# Substitutions in a minibinder against translation machinery-associated protein 22

The target is translation machinery-associated protein 22 from Magnoliopsida, possibly a single domain of it.

Target sequence: MHVARQEVVIEKVVRNKRKSITIIKGMELFGIKLSDASKKLGKKFATGASVVKGPTEKEQIDVQGDIAYDIVEFITETWPDVPETAIYFIEDGRKVPAA

Starting binder sequence: PPSPEAQRVIRRLRDMARHDRQFMERLRRDLREEGIDPGSEEGRARRRAKLERRVRLPRTVVTALAADLSPADQEAVFRVFRRQAAALLAAAEQ

In silico complex, binder last:
């Protein structure tokens, strides 16, 4: 029996030259309801946030805008069970620790 | 001049800093919603604490991205980081 590693992974994806989204994966591994998290993110950053299915059919949160680095502190303050050491960015295709 | 690899890391640092003004505006708005004047002693202390935490993230990311660069390229990258961090923290005093 294998247990998935509890991590939150954040990636900026450019949709076109002027627009990007911030993708957040793994919050459900900490028992967080993604619909609740997306609402809080949208309110905090005054932007669109929604739960969508990603390419692997696992749910993720898409937040409009390039706010990946602003989100880390919000997550750890809002959901204290998510430690900074569990949060990573994808930079140039590589997983990079946030802390 | 820095290598192409170092230039990519420097460009990433500049991208991170691009949103500093919006972050500072949001921070001031949050304080006002709490009833705290951002220019007061308490407001400045609160803003400085938040900005000090914000500086930690680019340092961690840059350290990871620069790990395989030459010492000269690492110095070029961290020089940009230090300049950006100093500018951000100076804004907390306004």
């Amino acid at each position: 029996m294998h247990v998935a590693r509890q991590e939150v992974v954040i990636e900026k994806v450019v949709r076109n030259k002027r627009k990007s989204i911030t993708i957040i994966k793994g919050m459900e591994l900490f028992g967080i309801k993604l619909s609740d998290a997306s609402k809080k993110l949208g309110k905090k950053f005054a932007t669109g946030a929604s739960v969508v299915k990603g390419p692997t059919e696992k749910e993720q949160i898409d937040v409009q805008g390039d706010i990946a680095y602003d989100i880390v502190e919000f997550i750890t303050e809002t959901w204290p069970d998510v430690p900074e050491t569990a949060i990573y960015f994808i930079e140039d295709g590589r997983k990079v620790p946030a802390a | 001049p820095p290598s192409p690899e170092a230039q990519r890391v420097i460009r990433r640092l500049r991208d991170m800093a691009r949103h500093d003004r919006q972050f500072m505006e949001r921070l001031r708005r949050d304080l006002r919603e709490e009833g705290i004047d951002p220019g007061s002693e308490e407001g400045r202390a609160r803003r400085r604490a938040k900005l000090e935490r914000r500086v930690r993230l680019p340092r961690t990311v840059v350290t990871a991205l620069a790990a395989d660069l030459s010492p000269a390229d690492q110095e070029a990258v961290f020089r940009v980081f230090r300049r950006q961090a100093a500018a951000l923290l100076a804004a907390a005093e306004q």

All structures and binding effects described here are computational estimates that have not been tested experimentally.

## Val61→Ala

Val61, in the binder's second helix, rests against the target's strand residues Phe89, Glu91 and Val96. Predicted binding after Val61→Ala is essentially unchanged.

Alanine gives up those contacts and touches the target's Tyr69 instead. Binder Leu57 loses target Phe89, but binder Arg8 and Arg12 gain salt bridges and Leu65 reaches target Glu91, which may compensate. Valine stays in the parent sequence.

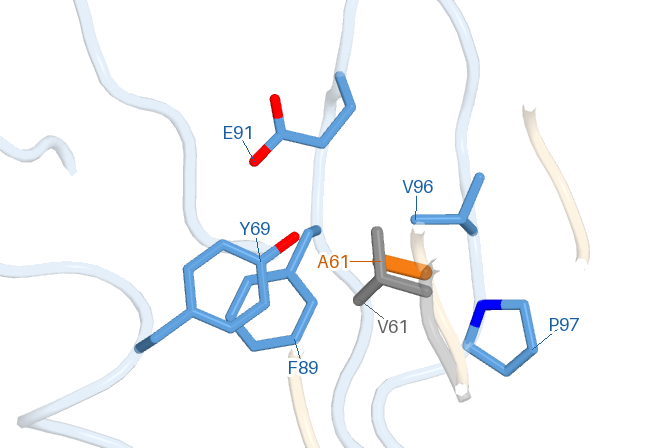
Val61→Ala beside target Tyr69, Phe89, Glu91, Val96 and Pro97, with the old side chain in gray, the new one in orange and target residues in blue. In every panel, a dashed line is a polar contact in that particular model; a bond that most other predictions lack is treated as absent in the text.

## Thr60→Met

The binder's neighboring Thr60 lies against Ala98 and Ala99 at the end of the target chain. With Thr60→Met, the modeled complex seems just as tightly bound.

Methionine touches target Pro97 and Ala99, while binder Val61 loses contact with target Phe89. The longer side chain appears to trade contacts without adding much, so threonine is kept.

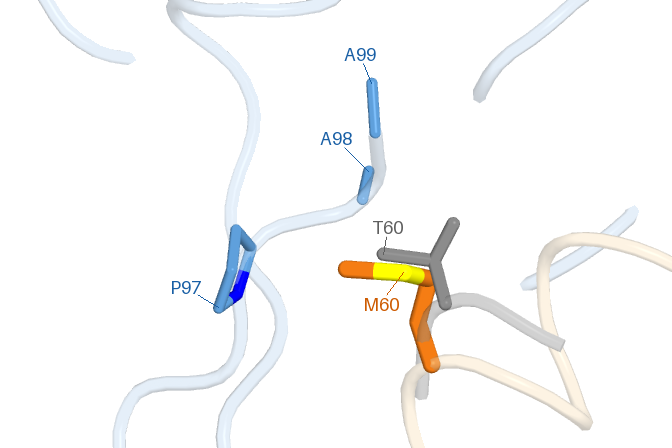
Thr60→Met with target Pro97, Ala98 and Ala99.

## Arg12→Ile

Arg12, in the binder's first helix, leans on the target's Tyr69 and Glu91, hydrogen-bonding to the former and forming a salt bridge with the latter. It also sits near the target's positively charged Lys12. Introducing Arg12→Ile is expected to raise binding.

Isoleucine only grazes Glu91. However, binder Asp15 now pairs with target Lys12, despite also nearing target Asp66, and binder Leu65 settles against target Val96. Relief of the repulsion from Lys12 may outweigh arginine's lost bonds. Ile12 joins the parent sequence.

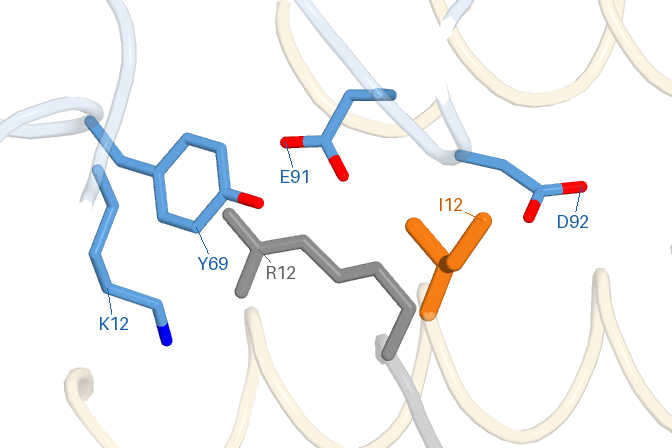
Arg12→Ile with target Lys12, Tyr69, Glu91 and Asp92.

## Lys50→Asp

Lys50, in the binder's second helix, lies along the target's Glu73 and forms salt bridges with it and Glu77. Applied to this binder, Lys50→Asp is predicted to be highly detrimental to binding.

The variant cannot be placed reliably on the target, so its contacts are unknown. The likely problem is that aspartate replaces attraction to an acidic helix face with repulsion. Lysine stays.

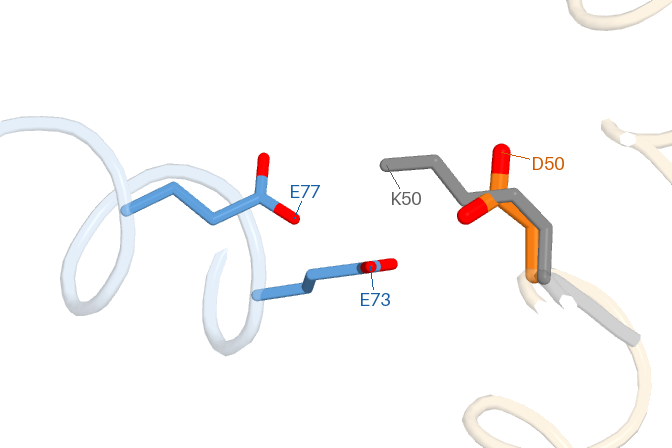
Lys50→Asp, laid onto the parent's pose, with target Glu73 and Glu77.

## Lys50→His + Leu57→Arg

This variant changes the same lysine along with binder Leu57, which nestles against the target's Tyr69, Phe89 and Ala98. In the computational screen, Lys50→His + Leu57→Arg is predicted to weaken binding.

His50 hardly reaches Glu73, and binder Arg53 loses a salt bridge to target Glu77. Arg57 touches target Val72 and Phe89 and pairs with Glu84. Histidine, shorter and mostly neutral, is probably a poor stand-in for lysine, but a charge in leucine's largely nonpolar site could also be costly. Neither substitution is kept.

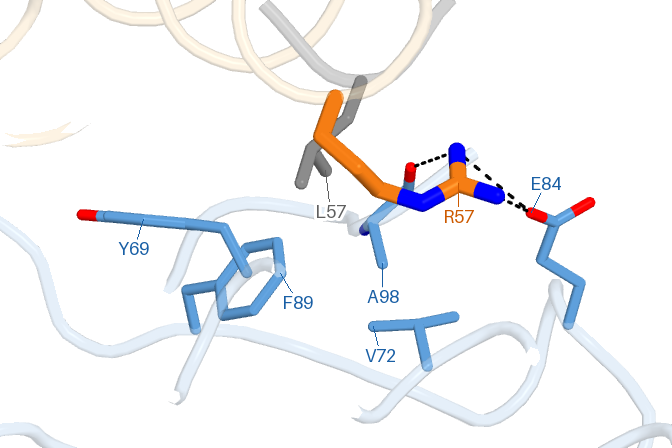
Leu57→Arg with target Tyr69, Val72, Glu84, Phe89 and Ala98.

## Asp30→Glu

Asp30, in the binder's first helix, forms a salt bridge with the target's Lys44. After Asp30→Glu, computed binding stays about the same.

Glutamate makes the same bridge, presumably because the flexible lysine can accommodate either length of acid. The parent sequence keeps aspartate.

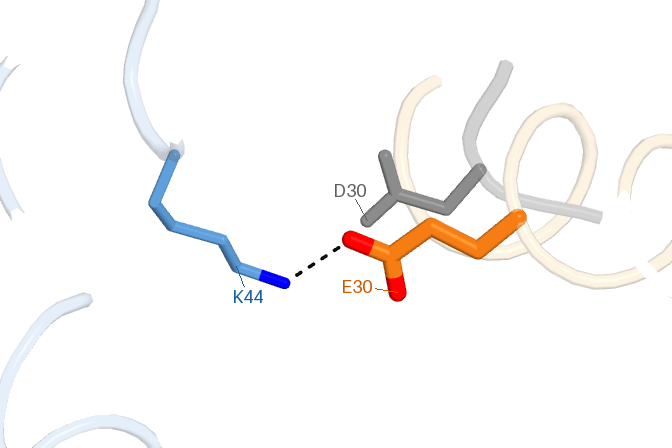
Asp30→Glu with target Lys44.

## Leu65→Met

Leu65, in the binder's second helix, sits against the target's Arg94 and Val96. The complex with Leu65→Met looks about as tightly bound in the model.

Methionine holds on to Val96 and exchanges Arg94 for Glu91. Either hydrophobic side chain seems able to cover this strand surface, and leucine remains.

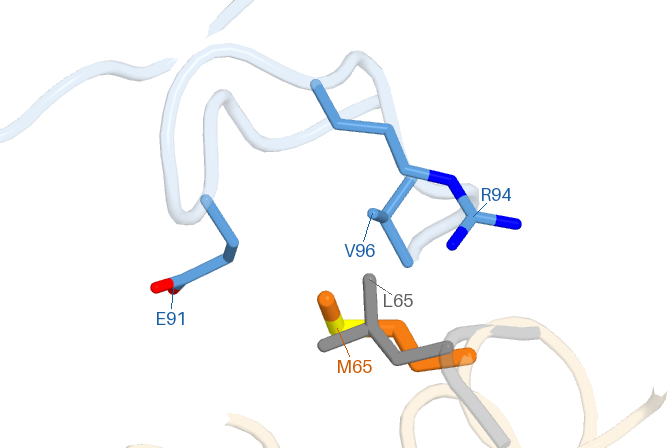
Leu65→Met with target Glu91, Arg94 and Val96.

## Pro58→Arg

Pro58 lies within the binder's second helix and has no consistent contact with the target. Introducing Pro58→Arg should, by prediction, increase binding.

Arginine has no consistent contact either, but its neighbors shift. Binder Arg53 gains a hydrogen bond to target Thr76 and takes over the salt bridge to Glu84 from binder Arg56, while Leu57 reaches target Val72. Binder Asp15 loses its pairing with target Lys12, along with its unfavorable closeness to Asp66.

Proline cannot donate a backbone hydrogen bond and tends to bend helices, so removing it may let this stretch fit better. Extra positive charge near an acidic surface could help too. Arg58 is carried forward.

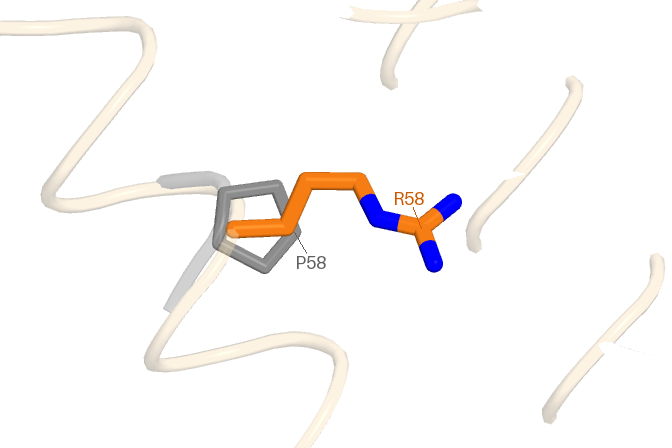
Pro58→Arg, with no target residue close enough to be drawn.

## Phe23→Asn + Arg26→Lys

In the binder's first helix, Phe23 just brushes the target's Asp70, while Arg26 forms a salt bridge with Asp70 and lies against Phe45. For this binder, Phe23→Asn + Arg26→Lys is predicted to be very harmful to binding.

Asn23 remains a marginal contact. Lys26 loses both of arginine's partners and ends up near the target's like-charged Lys44. Binder Asp30's bridge to Lys44 also disappears, and Lys50 and Arg53 each lose some contact. Lysine may be unable to mimic arginine's flat, far-reaching guanidinium group, though losing Phe23 could also unsettle the binder. Both substitutions are dropped.

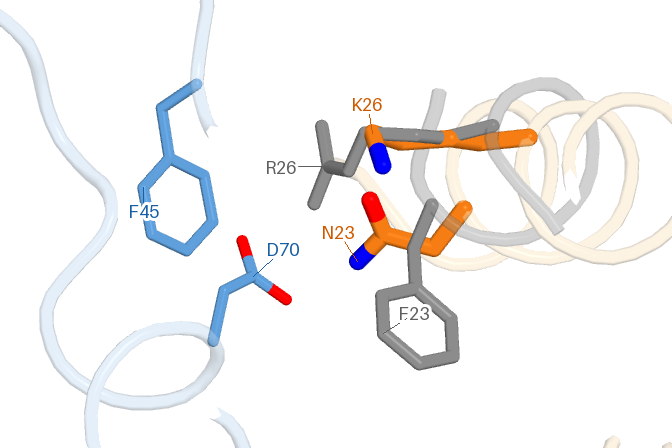
Phe23→Asn + Arg26→Lys with target Phe45 and Asp70.

## Lys50→Met + Arg53→Ile

The binder's Lys50 and Arg53 both engage the target's Glu73 and Glu77, and Arg53 also bonds with Thr76 and Glu84. The screen predicts that Lys50→Met + Arg53→Ile weakens binding drastically.

No dependable bound arrangement emerges. Nonpolar side chains cannot pair with these glutamates and could shield them from water, a plausible cause that cannot be assigned to either position alone. The parent sequence stands.

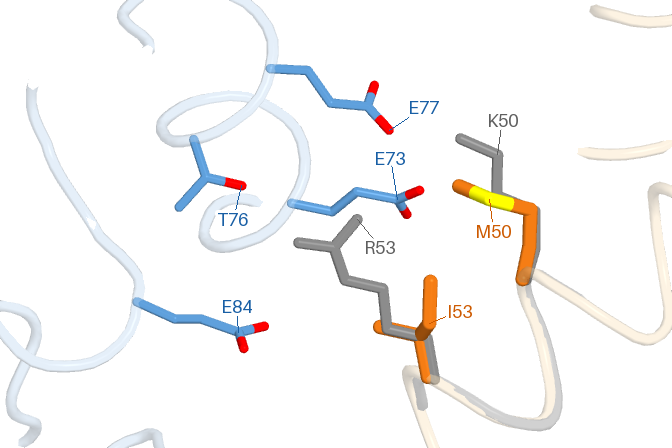
Lys50→Met + Arg53→Ile, laid onto the parent's pose, with target Glu73, Thr76, Glu77 and Glu84.

## Arg54→Phe

Arg54, in the binder's second helix, forms a salt bridge with the target's Asp70. Modeled binding after Arg54→Phe is reduced.

The new ring lies against target Tyr69, while binder Phe23 moves onto Asp70 and Ile12 onto Asp92. In this parent sequence, the added packing apparently falls short of replacing the charge pair. Arginine is retained.

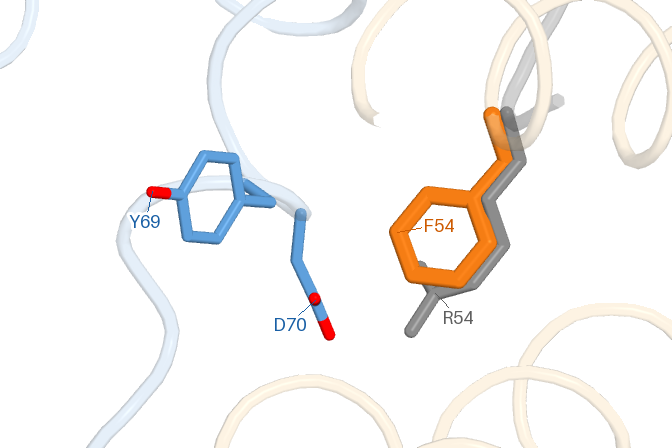
Arg54→Phe with target Tyr69 and Asp70.

## Ile12→Arg + His19→Asn

The binder's Ile12 only skims the target's Glu91 and Asp92. Farther along the first helix, His19 rests on target Asp66 and hydrogen-bonds to it. With Ile12→Arg + His19→Asn, the predicted complex seems more loosely bound.

Arg12 recovers its bonds to Tyr69 and Glu91, but again sits close to target Lys12. Asn19 bonds only to the backbone of Asp66. Binder Arg8 loses its bridge to Asp92, and Val61 and Leu65 come away from target Val96. This fits the earlier preference for isoleucine, although asparagine may share the cost. Neither change is adopted.

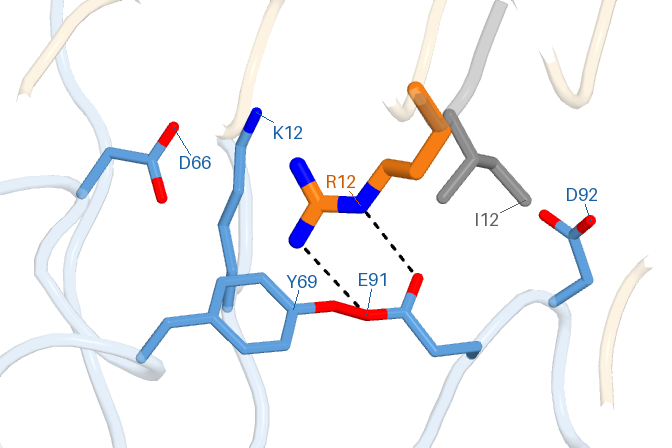
Ile12→Arg with target Lys12, Asp66, Tyr69, Glu91 and Asp92.

## Arg26→Leu

Here the binder's Arg26, which spans the target's Phe45 and Asp70, changes on its own. Introducing Arg26→Leu is expected to lower binding sharply.

Leucine makes only glancing contact with target Lys44 and Phe45 and offers nothing to Asp70. Considered alongside the lysine variant, this suggests that the site needs arginine's combination of reach, flat shape and charge. Arg26 stays.

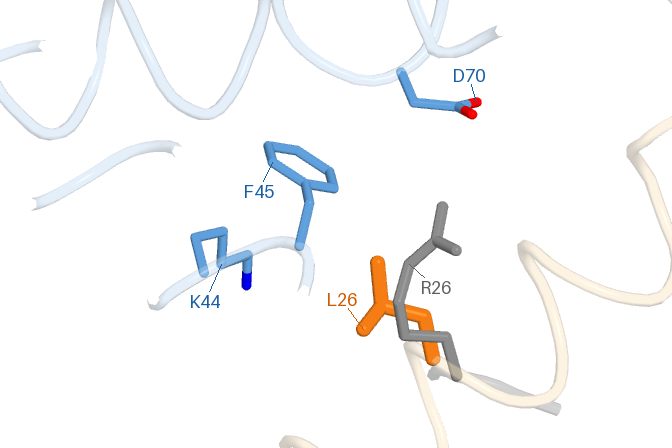
Arg26→Leu with target Lys44, Phe45 and Asp70.

## Ala64→Ser

Ala64, in the binder's second helix, makes a backbone hydrogen bond with the target's Arg94. Ala64→Ser is predicted to be neutral for binding.

Serine preserves that bond, as might be expected of a backbone interaction. Elsewhere, binder Ile12 touches target Glu91 and Arg26 loses its bridge to Asp70, a hint that this bridge is not all that Arg26 contributes. Alanine is kept.

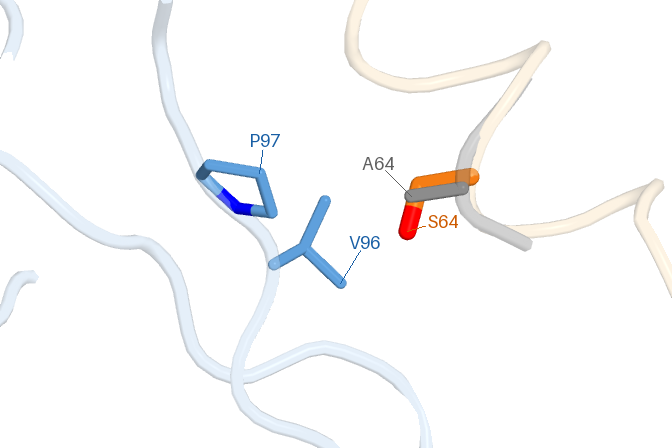
Ala64→Ser with target Val96 and Pro97.

## Val9→Ile + Leu57→Ile

The binder's Val9, in the first helix, has no lasting target contact, whereas Leu57 sits among the target's Tyr69, Val72, Phe89 and Ala98. In the screen, Val9→Ile + Leu57→Ile is predicted to strengthen binding.

Ile9 also stays clear of the target. Ile57 keeps Val72 and Phe89 and touches Glu84 in place of Tyr69 and Ala98. Binder Arg56 regains its bridge to Glu84, while Arg53 loses its bridge to Glu73. Isoleucine's branching may suit the site at 57, or Ile9 may steady the binder's fold, and this variant cannot separate the two. Both enter the parent sequence.

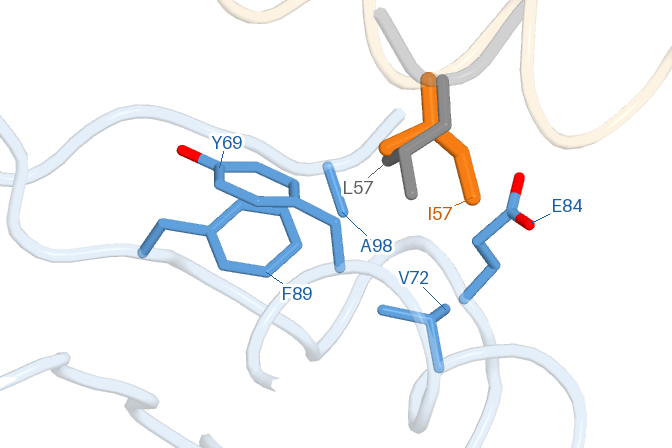
Leu57→Ile with target Tyr69, Val72, Glu84, Phe89 and Ala98.

## Lys50→Thr + Ala64→Arg

Binder Lys50 still pairs with the target's Glu73 and Glu77, and Ala64 touches target Val96 besides making its backbone bond with Arg94. After Lys50→Thr + Ala64→Arg, predicted binding falls.

Arg64 keeps alanine's contacts and adds target Pro97, but Thr50 scarcely reaches Glu73. The missing salt bridges are the likelier cause, in line with the other Lys50 variants, although Arg64 is not tested alone. Both substitutions are set aside.

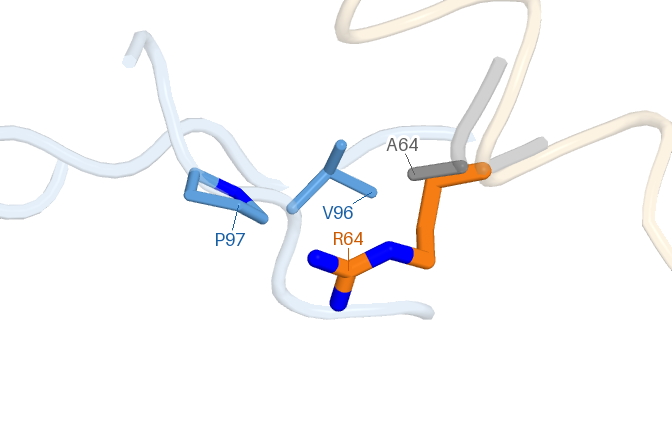
Ala64→Arg with target Val96 and Pro97.

## Ile12→Val

The binder's Ile12 lies at the fringe of the target's Glu91 and Asp92. With Ile12→Val, the modeled complex appears just as tightly bound.

Valine rests on Glu91, and binder Leu65 gains contact with target Arg94. Like isoleucine, valine brings no positive charge near target Lys12, which may matter more than exact size. Isoleucine remains.

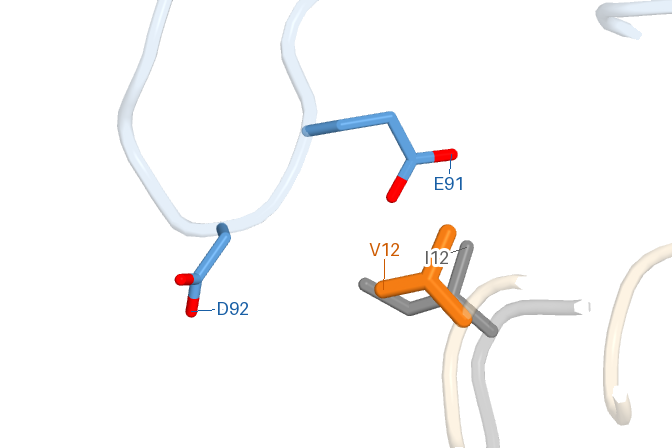
Ile12→Val with target Glu91 and Asp92.

## Arg54→Phe with Ile9 and Ile57

Binder Arg54 still forms its salt bridge with target Asp70, now in a parent sequence carrying Ile9 and Ile57. Introducing Arg54→Phe here is expected to leave binding intact.

As before, phenylalanine meets target Tyr69 and binder Ile12 reaches Asp92. Ile57 does not touch Tyr69 as leucine did, which might leave more room for the ring, but the contacts do not settle why the outcomes differ. With no predicted gain, arginine stays.

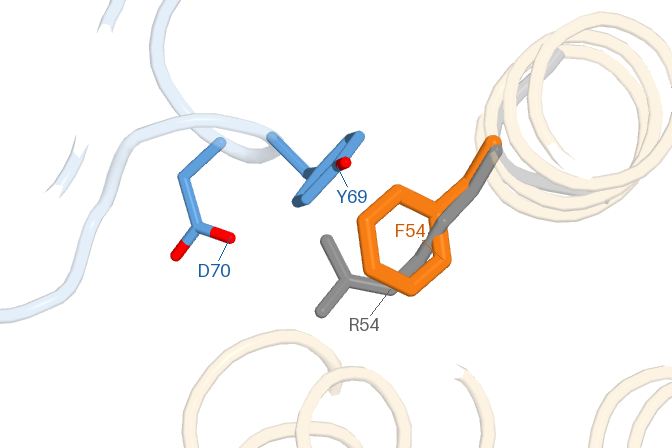
Arg54→Phe with target Tyr69 and Asp70.

## Ile57→Gln

The binder's Ile57 fits against the target's Val72, Glu84 and Phe89. Applied to this binder, Ile57→Gln is predicted to be detrimental to binding.

Glutamine keeps only Phe89. Its binder neighbors lose contacts too: Arg53 with target Thr76, Arg56 with Glu84 and Thr60 with Ala98. A polar amide probably suits this mostly hydrophobic site poorly, loosening the surrounding helix's fit. Isoleucine is retained.

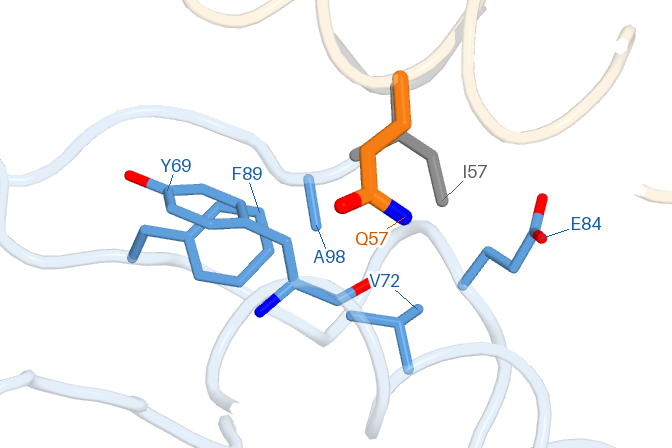
Ile57→Gln with target Tyr69, Val72, Glu84, Phe89 and Ala98.

## The resulting binder

The best design carries Val9→Ile + Arg12→Ile + Leu57→Ile + Pro58→Arg. It is predicted to bind far better than the starting design, and its interface is modeled with confidence.

Final binder sequence: PPSPEAQRIIRILRDMARHDRQFMERLRRDLREEGIDPGSEEGRARRRAKLERRVRIRRTVVTALAADLSPADQEAVFRVFRRQAAALLAAAEQ

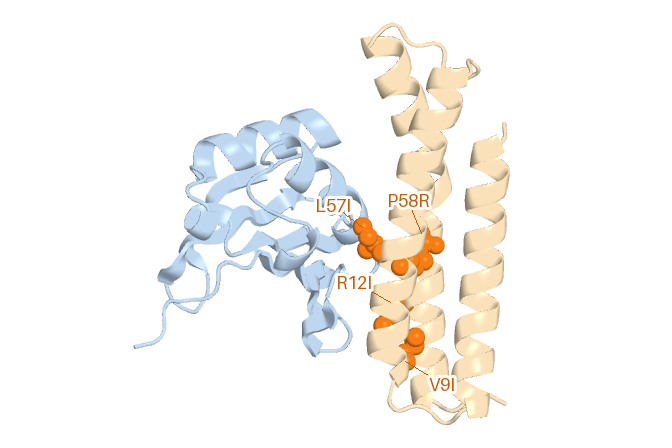
The final complex, with the target in pale blue, the binder in pale orange and side chains that differ from the start as orange spheres.

## What this target wants from a binder

The predictions favor positive side chains facing the target's acidic helix. Binder Lys50 pairs with Glu73 and Glu77, Arg53 with Thr76 and Glu84, and Arg26 with Phe45 and Asp70. Every variant that replaces one of these is predicted to bind less well, with direct evidence from single substitutions at 26 and 50. Arg54 is more negotiable, depending on the surrounding sequence.

Beside these charges, the models favor a hydrophobic residue such as isoleucine at binder position 57, against target Val72 and Phe89. Binder positions 60, 61, 64 and 65 cover the target's final strands and tail and tolerate modest changes. An acid of either length at binder position 30 suits target Lys44, and isoleucine or valine works at position 12. Binder Met16 on target Tyr69 and His19 on Asp66 also persist, though neither is tested alone.

The predictions argue against an acid at binder position 50, leucine at 26, a polar side chain at 57 and arginine at 12, close to the target's Lys12. They also prefer arginine to proline at 58, showing that a residue can matter without touching the target.